# Nanobody recognition of a helical site on a Mucor protein

The target was a CSN8/PSMD8/EIF3K domain-containing protein from Mucor, possibly just one domain of it. The site comprised two helical stretches and an adjoining loop.

Target sequence: MQKRVKFKSFAYMATEFSVKDYTSANVYYTTLNIVFECCYNENLIKATQRITCLDTNTHEYRFVKQLTKAISSENSLLFFQLYHHNPYPAFRSVMDHYTDRIRIQAIARMRKAYLSASISWVGKWLDITHDNNAVLSELNRLVKPSCIKNVDYERQLVYFSKR

Starting nanobody (VHH), 118 residues: QVQLVESGGGLVQAGGSLRLSCVVSGSISSDHLMGWYRQAPGKQRELVAAITSVDRASYVDSVKGRFTISKDNAKKTVYLQMNSLKPEDTADYFCNLLDFDVPDGNVWGQGTQVTVSS

Predicted structure:
Amino acid sequence: MQKRVKFKSFAYMATEFSVKDYTSANVYYTTLNIVFECCYNENLIKATQRITCLDTNTHEYRFVKQLTKAISSENSLLFFQLYHHNPYPAFRSVMDHYTDRIRIQAIARMRKAYLSASISWVGKWLDITHDNNAVLSELNRLVKPSCIKNVDYERQLVYFSKR
Amino acid sequence: QVQLVESGGGLVQAGGSLRLSCVVSGSISSDHLMGWYRQAPGKQRELVAAITSVDRASYVDSVKGRFTISKDNAKKTVYLQMNSLKPEDTADYFCNLLDFDVPDGNVWGQGTQVTVSS
């Protein structure tokens, strides 16, 4: 868990930023703070407050607006799109702390919408491609057994419990 | 252009209740965040409560259990029910809309004053 060692640096950076300091170094650290609040602290309140106090059109601010959108709308596809096309390694490292949460939210949404789904379809929303066994393993790790009614291995379908 | 109009502020004794309303005019995307901020004289504006497009509400610790944010999509209105009011809740209250899909999607209302007397 090497990411936890780096978080004292993030906390220090978060306390040193001014809302109106728009130099390129300060844009990077300001947006990293927003990623930290969204993903590590899971504090949408503070992330939103920082975004609404900023008036900029940089790539970094567009990224964190889209990240906040993905988290606030519980959109795992957008979250993982941002995860894979991330402008900085540090942003991705912080986002790693939210991957379980967004996956659990995606599973809950699928359970509400569908009686069953193909394992590969589930994998798409969990960002697990080309490995149906990995999808099933992740399902078992992330949710209670009572959430999954059964698996049809011949048809490669997962049946959800509606209770 | 999107506009936000707050109402429902006023003078209330400690322990009382108020309900703030924020009416949205104009076109907004389905992916947005709405919130209530407050600002006391000489202090920074702080977010008090927010509600997501999937109706998930979040609050700062100082108002949890006392304030409730809700929305009525048909009326394009966001509410803040404020119960068990304290003198430290005295502030100007502002509605905010953050529309994630437009570059200038950060919109503020003009505010409504809440004064809580002891």
């Amino acid at each position: 868990m090497q990411k936890r060692v780096k978080f004292k640096s993030f906390a220090y950076m978060a306390t040193e930023f001014s809302v109106k300091d728009y130099t390129s170094a300060n844009v990077y650290y300001t947006t990293l703070n927003i990623v930290f609040e969204c993903c590590y602290n899971e504090n949408l309140i503070k992330a939103t407050q920082r975004i609404t106090c900023l008036d900029t059109n940089t790539h970094e601010y567009r990224f964190v607006k889209q990240l906040t959108k993905a988290i606030s709308s519980e959109n795992s596809l957008l979250f993982f799109q941002l995860y894979h096309h991330n402008p900085y390694p540090a942003f991705r490292s912080v986002m790693d702390h939210y991957t379980d949460r967004i996956r659990i939210q995606a599973i809950a949404r699928m359970r509400k919408a569908y009686l069953s789904a193909s394992i590969s379809w589930v994998g798409k929303w969990l960002d697990i491609t080309h490995d149906n066994n990995a999808v099933l393993s992740e399902l078992n790790r992330l949710v209670k057994p009572s959430c999954i009614k059964n698996v049809d291995y011949e048809r490669q379908l997962v049946y959800f419990s509606k209770r | 252009q999107v506009q936000l109009v707050e109402s429902g502020g006023g003078l209330v004794q400690a322990g009382g209740s108020l309900r703030l309303s924020c009416v949205v005019s104009g076109s907004i995307s389905s992916d947005h965040l709405m919130g209530w901020y407050r600002q006391a004289p000489g202090k920074q504006r702080e977010l008090v409560a927010a509600i997501t497009s999937v109706d998930r509400a979040s609050y700062v610790d100082s108002v949890k259990g006392r304030f409730t944010i809700s929305k009525d999509n048909a009326k394009k209105t966001v509410y803040l029910q404020m119960n068990s009011l304290k003198p430290e809740d005295t502030a100007d209250y502002f509605c905010n809309l953050l529309d994630f899909d437009v570059p200038d999607g950060n919109v503020w209302g003009q505010g409504t004053q809440v004064t809580v007397s002891s």

Numbering is sequential along each chain, with no antibody scheme applied. One helical stretch of the target offered L44, I45, T48, Q49, I51 and T52; the other offered K65, Q66, T68, K69, S72 and S73, followed by E74 in the loop. All structures and binding effects were computed, and none was tested experimentally.

Each trial altered the running best, initially the starting nanobody. Swaps always refer to binder residues.

## Trial 1: N96D and F100V

Both swaps lay in CDR3. N96 grazed target T52, while F100 rested against target K65, T68 and K69 and hydrogen-bonded to Q66 through its backbone. Predicted affinity fell sharply, and the pair was discarded. No reliable binding mode emerged. The added charge, the missing ring or both could have been responsible.

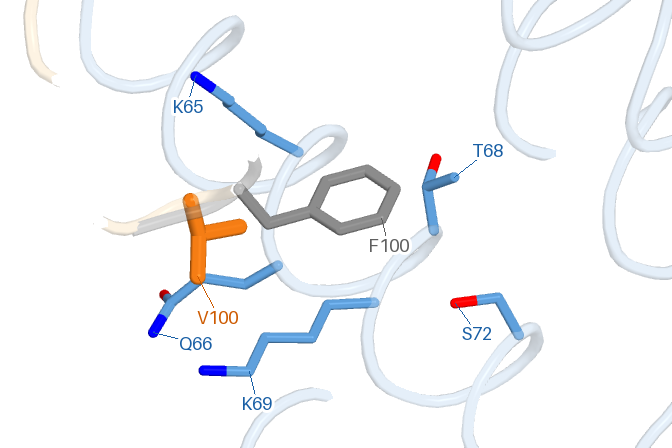
F100V beside target K65, Q66, T68, K69 and S72, with the old side chain gray, the new one orange and target residues blue. Dashes in these pictures mark polar contacts in a single prediction; the description keeps to bonds found in a majority of the models.

## Trial 2: P103M

P103, in CDR3, made only glancing contact with target K65. The variant ranked worse and was dropped. Methionine touched K65 just as lightly, so contacts did not explain the loss. Proline restricts the backbone and may have helped hold the loop in shape.

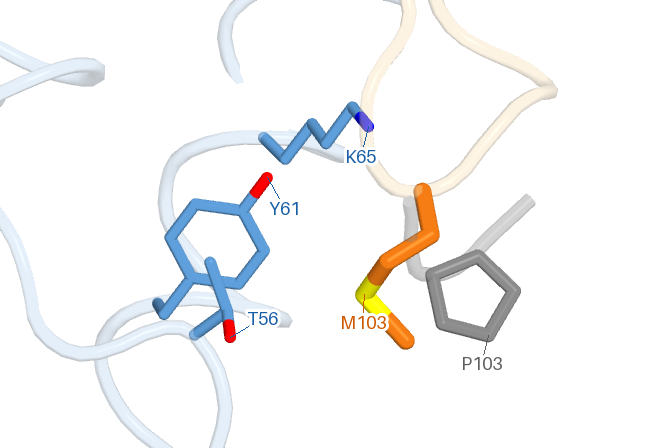
P103M near target T56, Y61 and K65.

## Trial 3: D31Y and F100L

D31, in CDR1, lay against target K69 and formed a salt bridge with it; F100 covered the same lysine along with K65 and T68. Together the swaps greatly decreased predicted affinity, and neither was kept. The complex could not be modeled with confidence. Two partners of K69 had changed at once, leaving their separate effects unresolved.

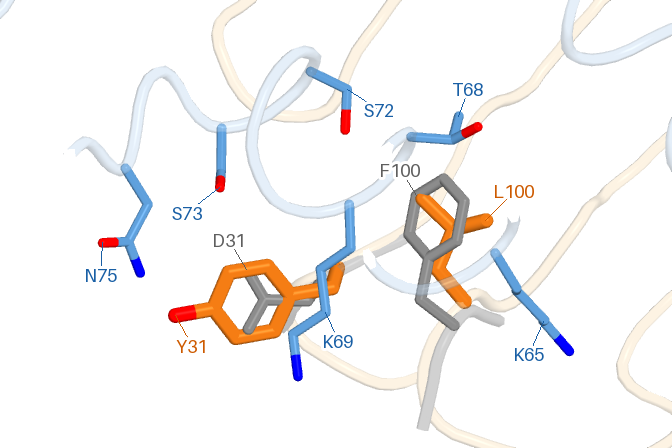
F100L and D31Y with target K65, T68, K69, S72, S73 and N75.

## Trial 4: N96E

This single swap replaced the CDR3 asparagine at the fringe of target T52. It ranked far worse and was rejected. With no dependable pose, the cause was uncertain, but a carboxylate may be costly where no positive partner compensates it. That would also fit the aspartate in trial 1.

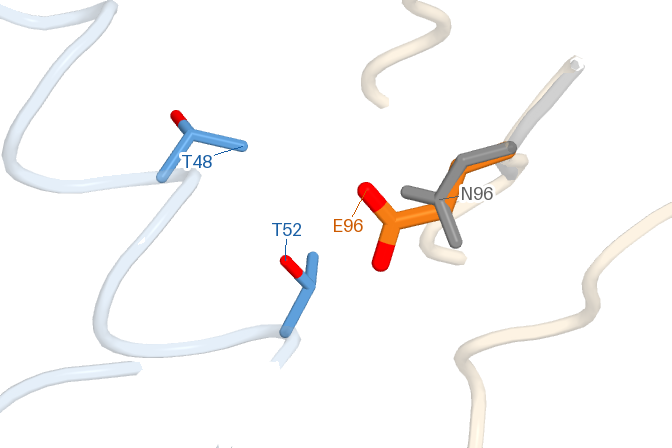
N96E, laid onto the earlier design's pose, near target T48 and T52.

## Trial 5: D31Y

Here the CDR1 aspartate paired with target K69 was replaced on its own. Predicted affinity fell steeply, so D31 stayed. The model gave no trustworthy placement. Tyrosine both removed a charge and added a bulky ring, and either might have disturbed the fit.

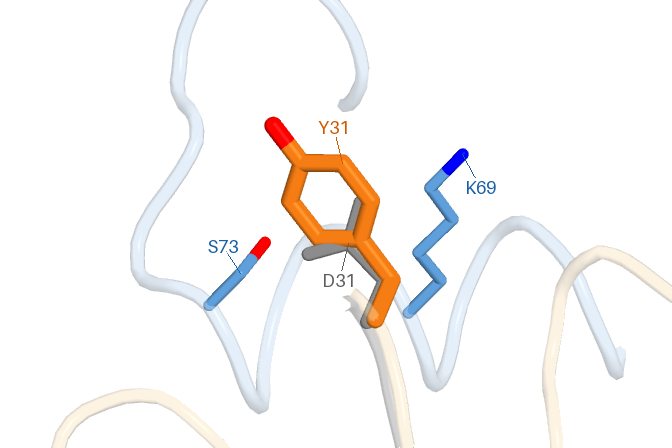
D31Y beside target K69 and S73.

## Trial 6: Y59V

Y59, in CDR2, only brushed target I45. With valine, predicted affinity decreased, and the swap was set aside. The faint contact persisted and so offered no explanation. The tyrosine may have mattered more for supporting the nanobody's own structure.

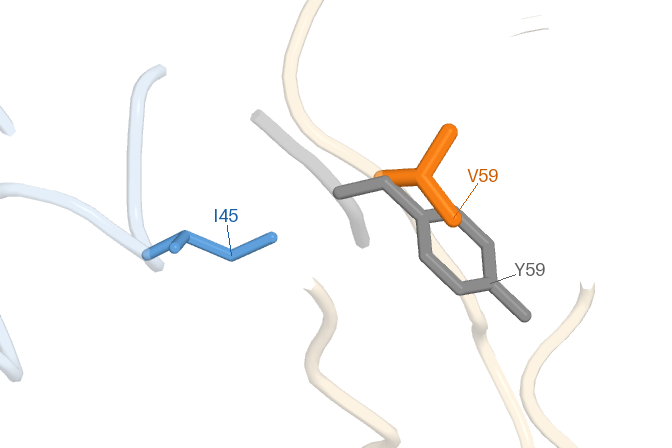
Y59V near target I45.

## Trial 7: F100L

The CDR3 ring lying across target K65, T68 and K69 was now the only side chain changed. The design ranked far worse, and F100 was retained. Although leucine is also hydrophobic, no convincing complex formed in the model. A flat aromatic face probably suited the long lysine side chains better than a branched aliphatic group did.

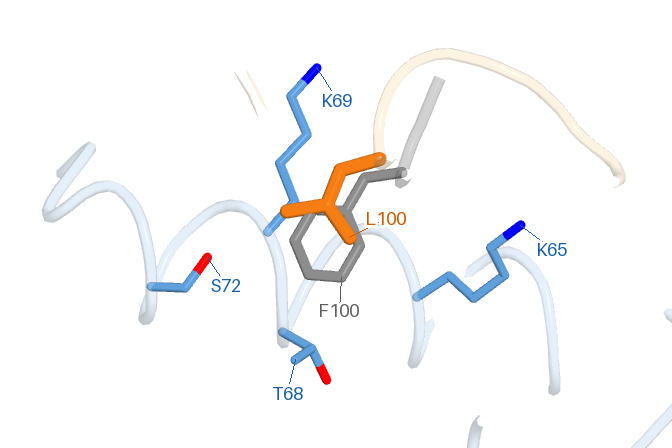
F100L, laid onto the earlier design's pose, among target K65, T68, K69 and S72.

## Trial 8: D101E and N106S

In CDR3, D101 formed a salt bridge with target K69, while N106 leaned on target T52 and hydrogen-bonded to its backbone. A large fall in predicted affinity ruled out the pair. The binding mode became uncertain. Both swaps conserved polarity but changed reach, which may have spoiled either interaction.

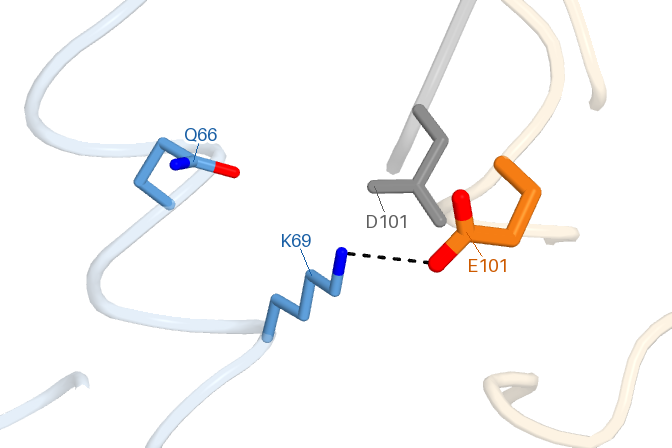
D101E beside target Q66 and K69.

## Trial 9: V54I

V54, in CDR2, sat against target S73 and E74, where helix gives way to loop. Predicted affinity rose substantially, and this variant became the running best. Isoleucine kept the same partners. Its extra carbon plausibly filled the space more snugly while preserving valine's branching near the backbone.

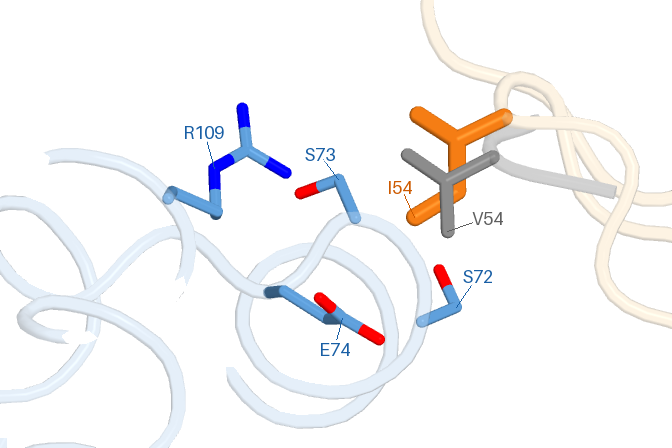
V54I with target S72, S73, E74 and R109.

## Trial 10: D55G

D55, next along CDR2, had no lasting contact with the target. Glycine ranked worse and was not adopted. It made no stable contact either, suggesting an indirect cause, perhaps a looser loop between binder I54 and R56, which formed a salt bridge with target E74.

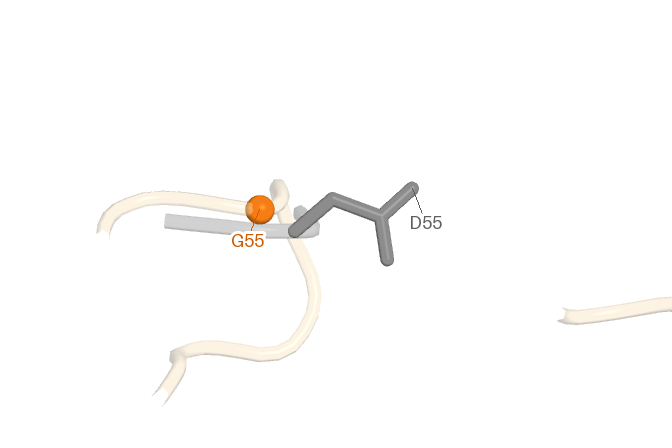
D55G, with no target residue close enough to be drawn.

## Trial 11: F100W

This swap enlarged the ring that covered target K65, T68 and K69. Predicted affinity was essentially unchanged, and the running best kept phenylalanine. Tryptophan retained those partners, reached I51 and hydrogen-bonded to S72, while binder D31 gained a hydrogen bond to target S73. However, the backbone bonds from binder position 100 to target Q66 and from binder V102 to target K65 disappeared. Gains and losses may have canceled, with aromatic character the shared requirement.

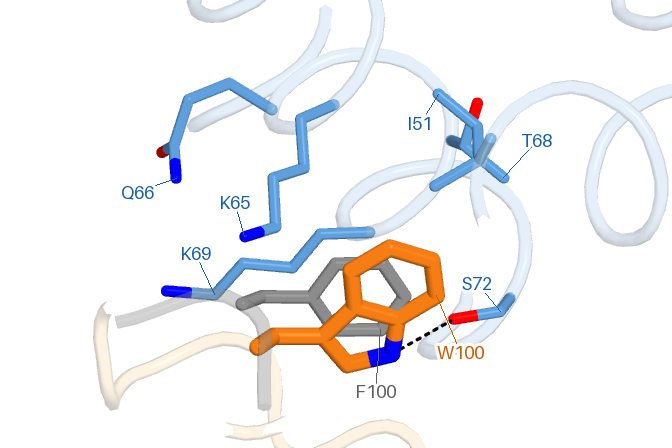
F100W among target I51, K65, Q66, T68, K69 and S72.

## Trial 12: D31N

An amide replaced the CDR1 carboxylate paired with target K69. The variant ranked about the same and was not carried forward. N31 still lay against the lysine, without the salt bridge. The charge therefore seemed dispensable, and bulk became the likelier problem with tyrosine.

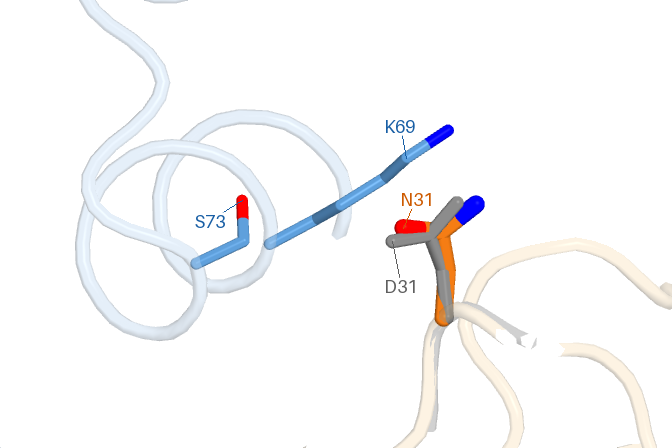
D31N beside target K69 and S73.

## Trial 13: I54Q and N106T

I54 in CDR2 pressed against target S73 and E74; N106 in CDR3 held target T52 through packing and a hydrogen bond. Predicted affinity decreased, and both swaps were dropped. Q54 only skimmed target S72 and S73, and T106 target T52 and Y61.

Elsewhere, binder L98 and P103 engaged target K65 and binder D104 met target T56, but binder L33 lost its contact with target L44 and framework Y37 its hydrogen bond to target T52. The new contacts apparently did not compensate, though neither swap could be blamed individually.

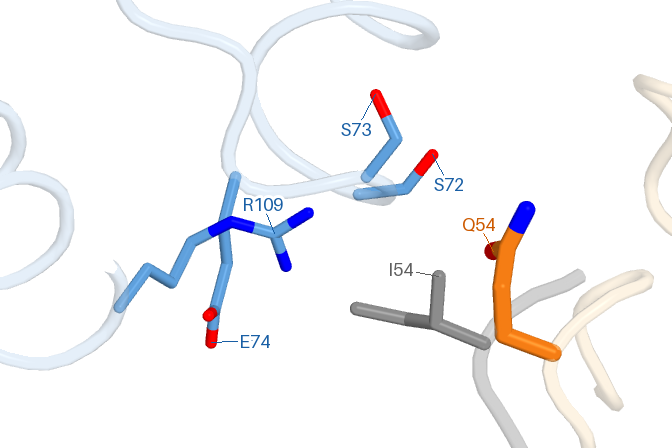
I54Q with target S72, S73, E74 and R109.

## Trial 14: S58N

S58, in CDR2, rested on target I45. Predicted affinity increased, and N58 joined I54 in the running best. Asparagine contacted both L44 and I45, so its greater reach probably covered more of this hydrophobic patch, despite its polar tip.

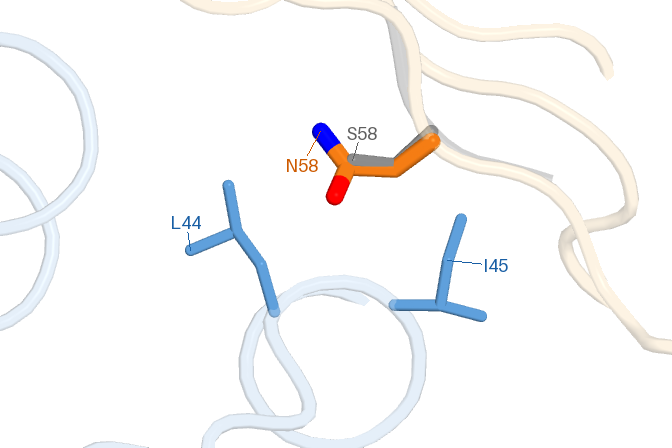
S58N beside target L44 and I45.

## Trial 15: I54S

This swap shortened the CDR2 side chain that met target S73 and E74. The result ranked far worse, leaving I54 in place. Serine held no persistent contact. Binder L33 shifted from target L44 to T48, binder N58 also lost L44, and binder Y37 gained packing against target T52. A small polar group seemingly could not replace the nonpolar bulk that seated this loop.

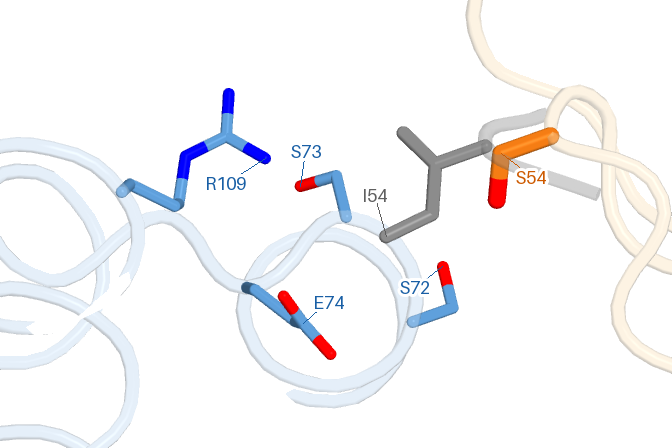
I54S with target S72, S73, E74 and R109.

## Trial 16: Y59N

The CDR2 tyrosine at the edge of target I45 was exchanged for asparagine. Predicted affinity fell markedly, and the swap was discarded. N59 still grazed I45, but neighboring N58 lost target L44, while binder L33 picked up target T48. Together with the valine result, this suggested that the tyrosine helped position the residues around it.

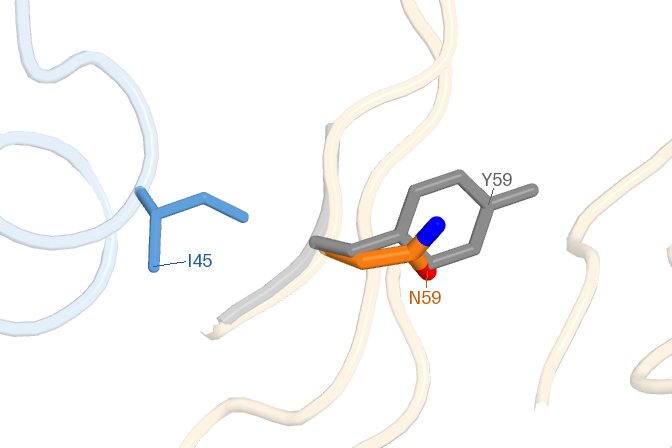
Y59N near target I45.

## Trial 17: D31N and L33I

In CDR1 of the running best, D31 paired with target K69 and L33 contacted target L44. The double swap ranked better and was adopted. N31 stayed against K69 without a salt bridge, while I33 spanned target L44, T48 and S72, touching both helical stretches. Backbone hydrogen bonds were lost from binder D99 and V102 to target K65, and from binder F100 to target Q66.

Broader packing by I33 was a plausible source of the gain, since D31N alone had been neutral. However, that comparison preceded S58N, and L33I was never tried alone.

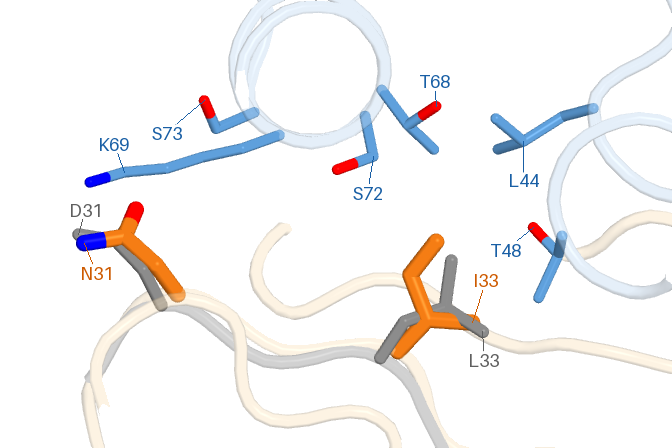
L33I and D31N with target L44, T48, T68, K69, S72 and S73.

## The resulting design

The overall best carried D31N, L33I, V54I and S58N. It ranked far better than the start, and its interface was modeled with confidence.

Final sequence: QVQLVESGGGLVQAGGSLRLSCVVSGSISSNHIMGWYRQAPGKQRELVAAITSIDRANYVDSVKGRFTISKDNAKKTVYLQMNSLKPEDTADYFCNLLDFDVPDGNVWGQGTQVTVSS

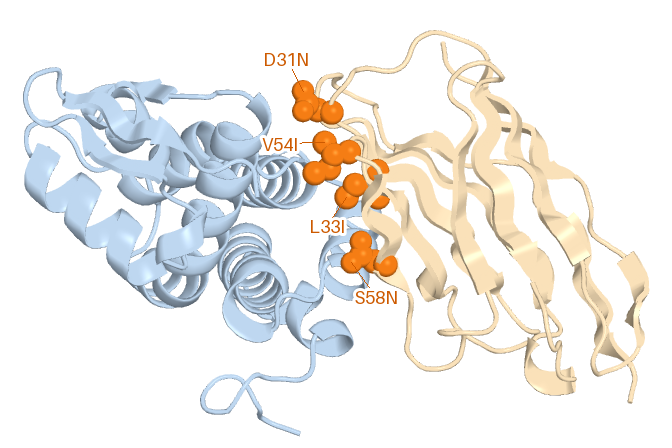
The whole final complex, with the target pale blue, the binder pale orange and side chains that differ from the start as orange spheres.

## What this target wants from a binder

The predictions favored an aromatic side chain at binder position 100, across target K65, T68 and K69, and isoleucine at 54, against target S73 and E74. Asparagine at 58 suited target L44 and I45. Isoleucine at 33, introduced alongside N31, bridged the helical stretches, while position 31 accepted aspartate or asparagine.

Other contacts persisted without being probed individually. Binder D101 and R56 formed salt bridges with target K69 and E74, and binder Y37 and N106 hydrogen-bonded to target T52. Framework L47 covered target I45, T48 and Q49, binder L98 met target I51, and binder T52 met target S72.

The predictions disfavored leucine at 100, serine at 54, tyrosine at 31 and glutamate at 96, as well as changing D101 and N106 together to glutamate and serine. They also favored keeping D55, Y59 and P103, which had little or no contact with the target but may have shaped the surface that did.